The target is a beta-lactamase hydrolase-like protein, phosphatase-like domain-containing, from Vibrio.

Target sequence, possibly a single domain: MNITKIAENYSVSPQIAVQDIATIKEMGFDGIVCNRPNGEEQGQPLFDELMLEAANQGIDIVAIPMNGPEVTMPMVEQFNQFMQQHQRVLAFCRTGNRSSIIWKAALAVN

Starting nanobody, numbered sequentially like the target: QVQLQESGGGLVQAGGSLRLSCTYSGQISSIRAMGWFRQAPGKERETVATIIFSLGKTQYADAVKGRFTISRDNAKDTVYLEMNSLKPEDTAVYYCASVTTSTIGLRWSNWGQGTQVTVSS

Folding the sequences together gives this model.
Amino acid sequence: MNITKIAENYSVSPQIAVQDIATIKEMGFDGIVCNRPNGEEQGQPLFDELMLEAANQGIDIVAIPMNGPEVTMPMVEQFNQFMQQHQRVLAFCRTGNRSSIIWKAALAVN
Amino acid sequence: QVQLQESGGGLVQAGGSLRLSCTYSGQISSIRAMGWFRQAPGKERETVATIIFSLGKTQYADAVKGRFTISRDNAKDTVYLEMNSLKPEDTAVYYCASVTTSTIGLRWSNWGQGTQVTVSS
């Protein structure tokens, strides 16, 4: 699992697997953001499978799907609400790039 | 908001069966998953069984595999826990909970009040 630190409270990664969620919790993350819509790639974990494992591990997860680099105000509002409730967040998409973009967009609004 | 209500608990002899019901109401289209949990005296609450609504996928704690079945009846807005071959160690208060869509996060929430299951030896 290849994690890139963006800030003290925010890191990004490529696609995660269901079994990665226990490790993400053990690393000290208390929240996960999924920026990848379902169905981009064959064999991609469905969000609901990741969600169930996150709930079982006691780590919060939210879906803020992005079809491309464009960030809307509803996305930023949802992202900021989630970030306000967590101390160390890991966000992912296919490569981590969309997850970096929404973080920068949210900073510009604040 | 989603509201959950458990029913069907009671006293049963070891080897017996019970079926628990969890009726859900309110904004039920927001429900992504539901689960049964239990808490015995002096112990932490533990997961018993879960079901993902969109997939119908179920998971069970090892201690109940092969004995308990979680199922959903969409027509009655109810999730069941069919409990067979009950053992005294299954004695607990049983709770249902849901995972719903939220702008804040996805976690087990909307806990019911619980229903007591007591299995006598």

All structures here are computed, and each mutation's effect is inferred from a prediction rather than measured.

The first round puts leucine in place of Ser102 and phenylalanine in place of Leu106, both in the nanobody's CDR3 loop. Computed binding goes up sharply. Leu102 makes no lasting contact, while Phe106 sits against the target's Phe47, Met51 and Ile61, as the leucine did, though without its backbone hydrogen bond to Ile61. An aromatic ring may fill this hydrophobic patch better, but the mutations are not tested apart here. This design becomes the current lead.

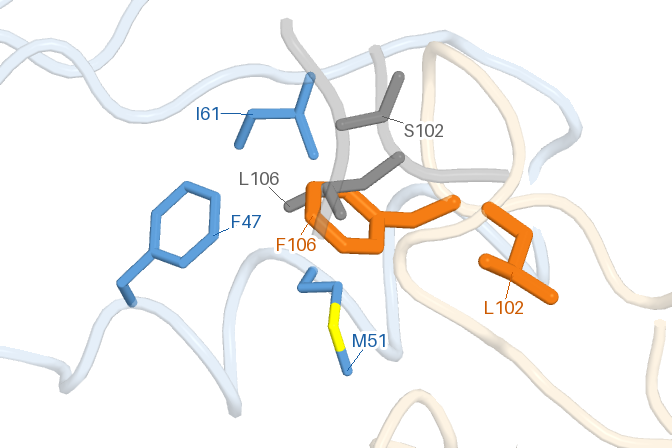
Leu106 to phenylalanine, made alongside Ser102 to leucine, near target Phe47, Met51 and Ile61, with old side chains gray, new ones orange and target residues blue. The close-ups each come from a single predicted structure, whose polar contacts are dashed; the discussion ignores those that don't recur across predictions.

Phenylalanine in place of Ile104, also in CDR3, is expected to enhance affinity. The isoleucine rested on the target's Phe82, and the ring reaches Gln85 and His86 as well. Covering more of this surface probably explains the gain, and the mutation is kept.

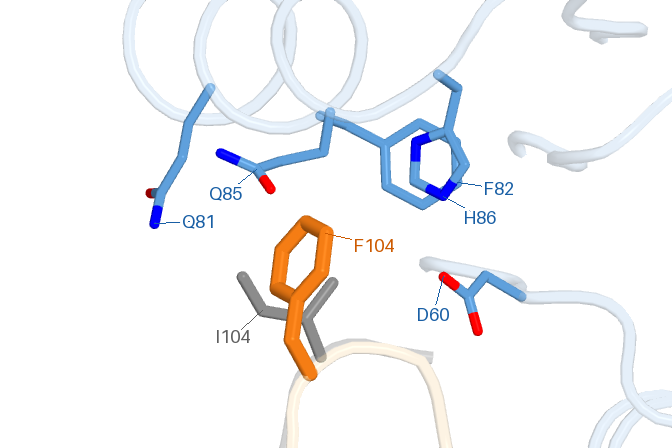
Ile104 to phenylalanine, with target Asp60, Gln81, Phe82, Gln85 and His86.

Next come glutamine in place of Lys57 in CDR2 and alanine in place of Gly105 in CDR3. The pair is predicted to diminish binding greatly. Position 57 trades a salt bridge with the target's Glu49 for a neutral hydrogen bond. Ala105 presses on the target's Asp60, which glycine only grazed, and the nanobody's Phe104 loses touch with His86. Neither mutation is kept.

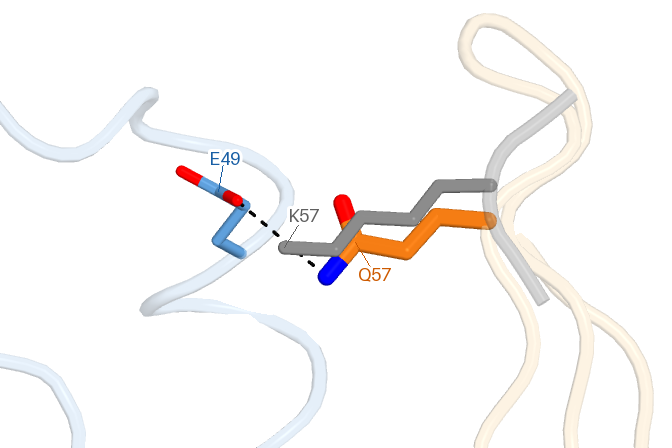
Lys57 to glutamine, beside target Glu49.

With glutamine in place of Lys57 on its own, computed binding goes down, though less than with the pair. Glutamine still lies against the target's Glu49 and hydrogen-bonds to it, so the missing charge attraction is the likely cost in this background. The current lead stays.

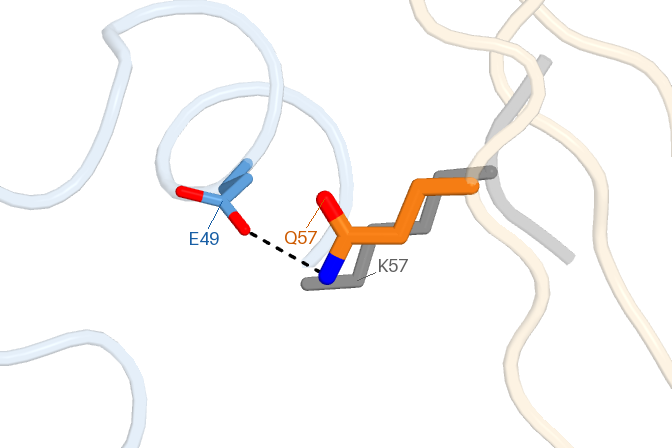
The lone Lys57 to glutamine mutation, with target Glu49.

Glycine in place of Ile52, in CDR2, is expected to reduce affinity severely. The isoleucine nestles against the target's Asp48, Glu49 and Leu52, and without it the complex cannot be modelled with confidence. Its branched hydrocarbon side chain seems to be a central support that glycine cannot supply, so Ile52 remains.

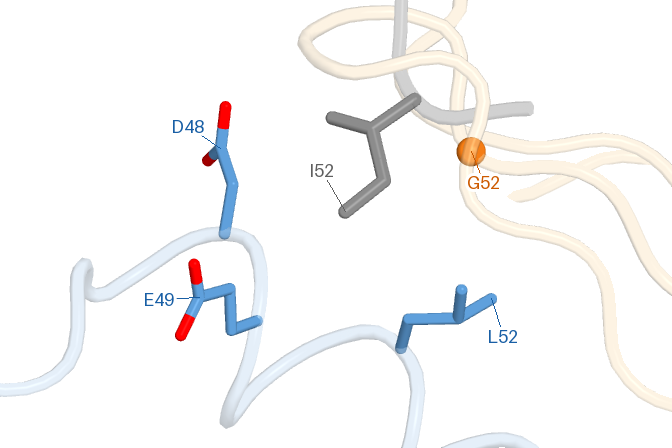
Ile52 to glycine, facing target Asp48, Glu49 and Leu52.

Alanine in place of Gly105, now alone, is predicted to diminish binding. The added methyl group again leans on the target's Asp60, and Phe104 again loses the target's His86. In this setting the extra bulk may nudge the loop out of position. The mutation is set aside.

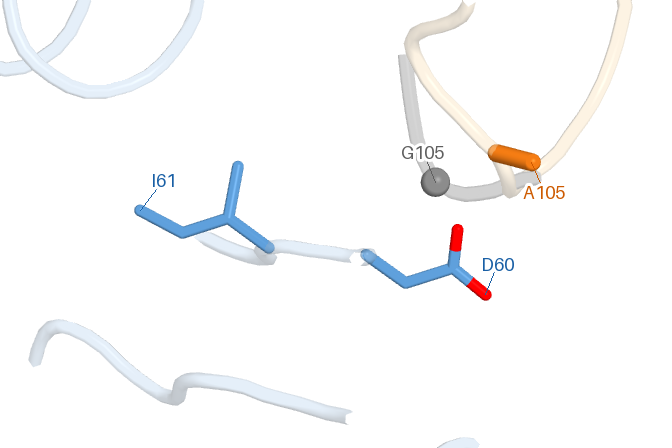
Gly105 to alanine, near target Asp60 and Ile61.

The following round combines threonine in place of Ile28 in CDR1 with alanine in place of both Gly105 and Ser109 in CDR3. Computed binding goes down. Positions 28 and 109 have no stable contact with the target before or after. Ala105 repeats its pattern, meeting the target's Asp60 while Phe104 leaves His86, which makes it the likeliest cause. The current lead is unchanged.

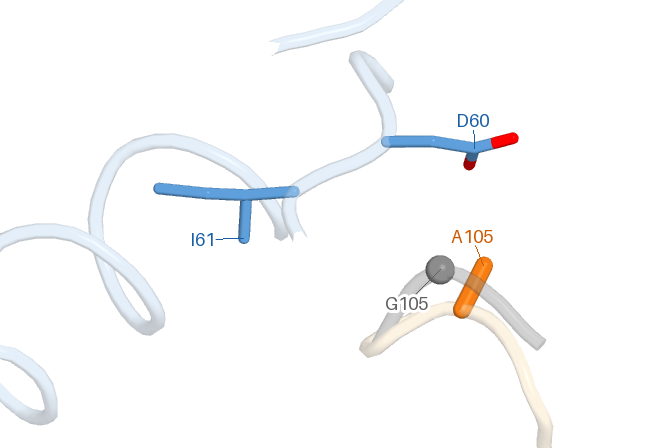
Gly105 to alanine within the triple mutant, with target Asp60 and Ile61.

Aspartate in place of Ser54, leucine in place of Gly105 and tyrosine in place of Trp108 are together expected to reduce affinity considerably. In CDR2, Ser54's hydrogen bond to the target's Asp48 gives way to two negative charges side by side. In CDR3, Leu105 pushes against the target's Asp60 and Phe82, and Phe104 loses Gln85 and His86. Tyr108 keeps the hydrogen bond to the target's Asn56 but no longer covers Leu52. Any of these could contribute, and all are dropped.

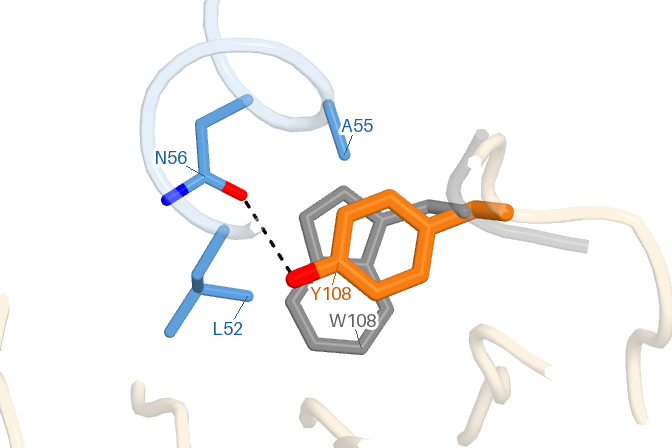
Trp108 to tyrosine, with target Leu52, Ala55 and Asn56.

Glutamine in place of Lys57, serine in place of Leu102 and alanine in place of Ser109 come next. This combination is predicted to boost binding. The contacts do not explain why: Gln57 makes the same trade at the target's Glu49 that was unfavorable alone, and positions 102 and 109 have no consistent hold on the target. An indirect effect on CDR3's shape is possible. All three mutations enter the current lead, returning position 102 to its original serine.

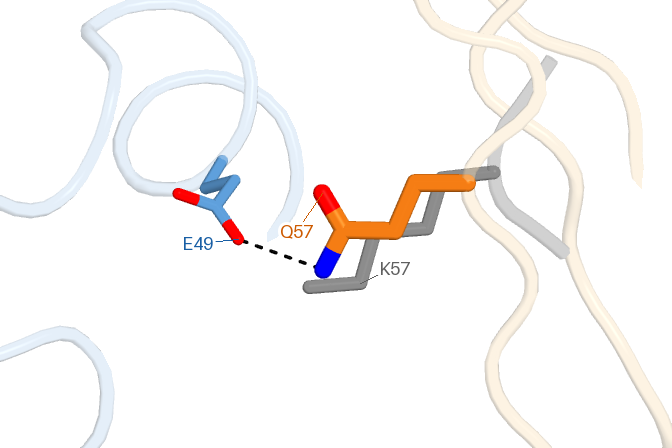
Lys57 to glutamine within this combination, next to target Glu49.

With serine in place of Leu55 in CDR2 and lysine in place of Arg107 in CDR3, computed binding goes down steeply. Serine hardly reaches the target's Leu46, where leucine rested. Arg107 formed a salt bridge with the target's Asp60 and a hydrogen bond to the backbone of Gly58, and lysine keeps neither despite its positive charge. Arginine's broad guanidinium group may be needed to span both, though the serine could share the blame. The pair is discarded.

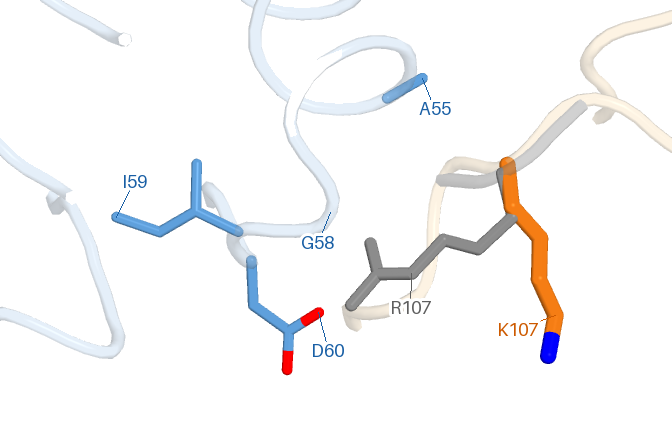
Arg107 to lysine, with target Ala55, Gly58, Ile59 and Asp60.

Glycine in place of Phe104 is predicted to diminish binding. In the current lead, this phenylalanine lies against the target's Asp60, Phe82, Gln85 and His86, and its backbone hydrogen-bonds to that of Ile61. Glycine only skims that surface and loses the bond. The ring appears both to fill space and to steady the backbone, and it stays.

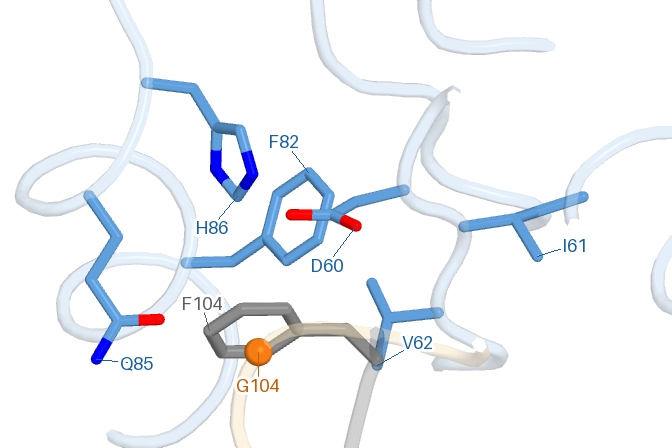
Phe104 to glycine, amid target Asp60, Ile61, Val62, Phe82, Gln85 and His86.

Alanine in place of Gly105 returns, this time on the lead carrying Gln57, Ser102 and Ala109. It is expected to enhance affinity. Here alanine only brushes the target's Asp60, as glycine did, and Phe104 keeps His86. No new contact accounts for the gain, but alanine may stiffen a loop that now has room for it. Ala105 joins the current lead.

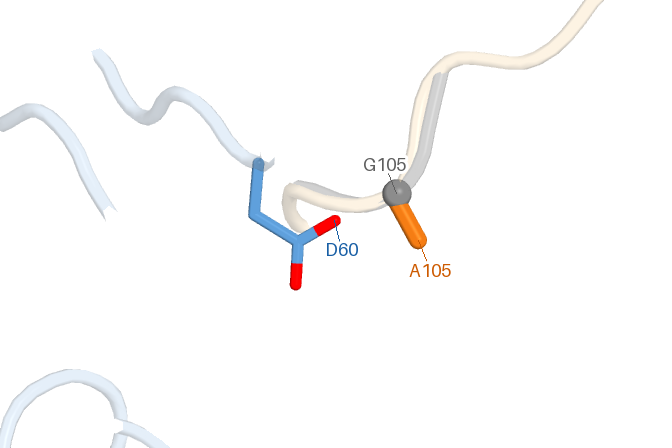
Gly105 to alanine in the updated background, beside target Asp60.

Another round puts methionine in place of Ile52, tyrosine in place of Leu55 and isoleucine in place of Phe106. Computed binding goes down dramatically, and no reliable binding mode emerges. The original residues covered the target's Leu52, Leu46, Met51 and Ile61, among others. The replacements are all largely hydrophobic, which suggests that shape matters too, though no single culprit can be named. None is adopted.

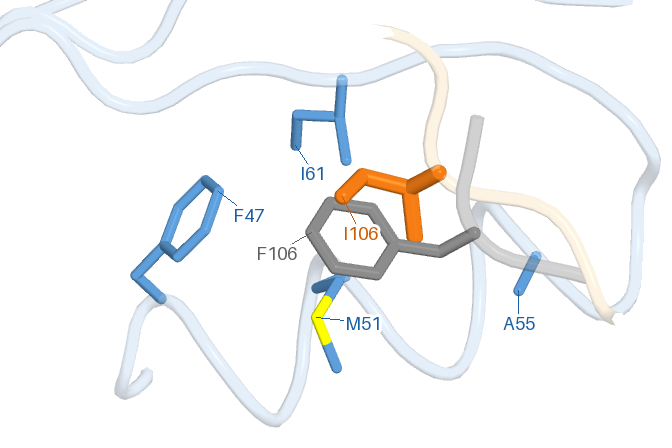
Phe106 to isoleucine, with target Phe47, Met51, Ala55 and Ile61.

Arginine in place of Leu55 leaves predicted binding essentially unchanged. It rests on the target's Leu46 as leucine did, probably using the hydrocarbon stretch of its side chain, and gains no salt bridge with nearby Asp48 or Glu49. The current lead keeps its leucine.

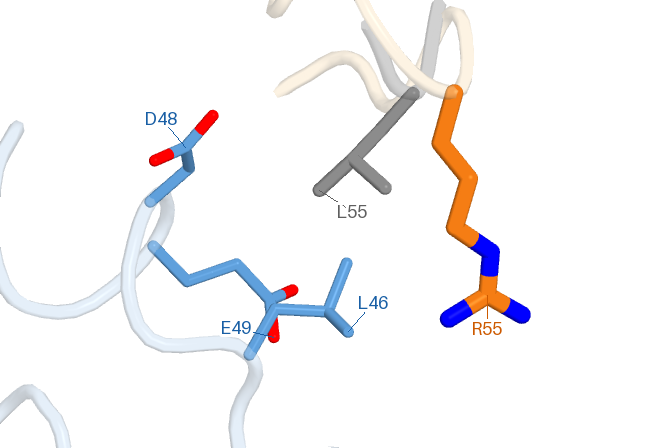
Leu55 to arginine, near target Leu46, Asp48 and Glu49.

Isoleucine in place of Phe104, with histidine in place of Phe106, is expected to reduce affinity substantially. Ile104 touches only the target's Gln81, giving up the Phe82 surface and the backbone bond to Ile61. His106 hydrogen-bonds to Ile61's backbone, but places a polar ring against hydrophobic Phe47 and Met51. The nanobody's Arg107 also loses the target's Gly58, suggesting a wider shift of CDR3. Both phenylalanines are retained.

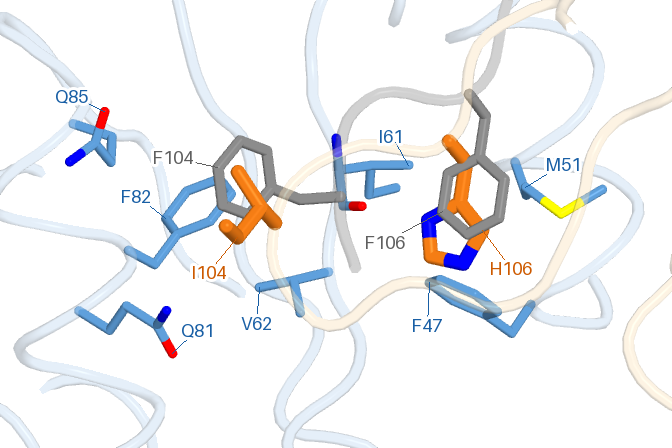
Phe104 to isoleucine and Phe106 to histidine, with target Phe47, Met51, Ile61, Phe82 and Gln85.

Arginine in place of Gln57, asparagine in place of Ala105 and tyrosine in place of Arg107 are predicted to diminish binding heavily. The modelled complex is too uncertain for its contacts to be read. Tyrosine cannot form Arg107's salt bridge with the target's Asp60, and asparagine may crowd position 105, but the three effects cannot be separated. The current lead stands.

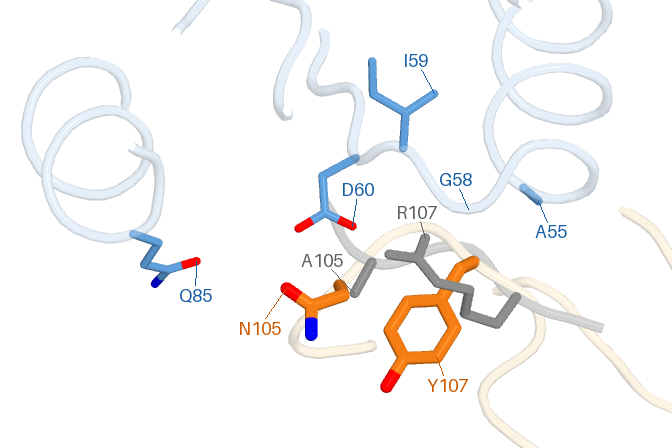
Arg107 to tyrosine and Ala105 to asparagine, with target Ala55, Gly58, Ile59, Asp60 and Gln85.

The best design overall carries Gln57, Phe104, Ala105, Phe106 and Ala109. Its interface is confidently modelled, and its predicted binding is far stronger than the starting nanobody's.

Final sequence: QVQLQESGGGLVQAGGSLRLSCTYSGQISSIRAMGWFRQAPGKERETVATIIFSLGQTQYADAVKGRFTISRDNAKDTVYLEMNSLKPEDTAVYYCASVTTSTFAFRWANWGQGTQVTVSS

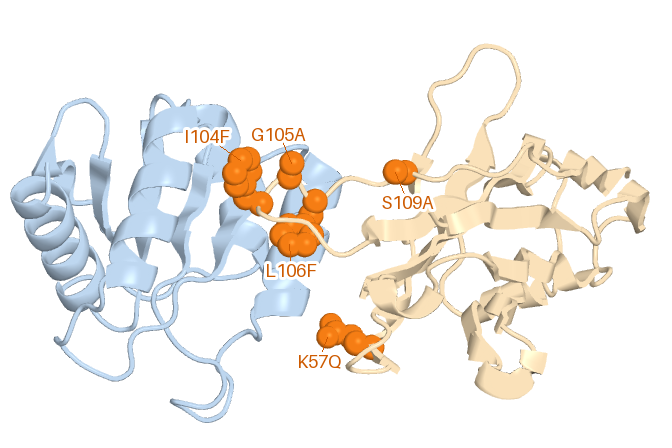
The whole final complex, with the target pale blue, the nanobody pale orange and side chains that differ from the start as orange spheres.

For this target, the predictions favor large aromatic side chains in CDR3: Phe104 over the target's Phe82, Gln85 and His86, Phe106 on Met51 and Ile61, and Trp108 along Leu52, Ala55 and Asn56. In CDR2, they favor isoleucine at 52 against the target's Asp48, Glu49 and Leu52, and a side chain at 55 long enough to reach Leu46, whether leucine or arginine.

The target's acidic residues are met by positive charges or hydrogen-bond donors. The nanobody's Arg32 and Ser54 engage Asp48, Arg107 pairs with Asp60, and lysine or glutamine at 57 meets Glu49. The preference at 57 may depend on the rest of the design, as does the choice of glycine or alanine at 105.

The predictions argue against stripping the side chain from 52 or 104. Less directly, since these mutations came in groups, they also discourage an acid facing the target's Asp48, bulk at 105, a polar ring at 106 and replacing Arg107.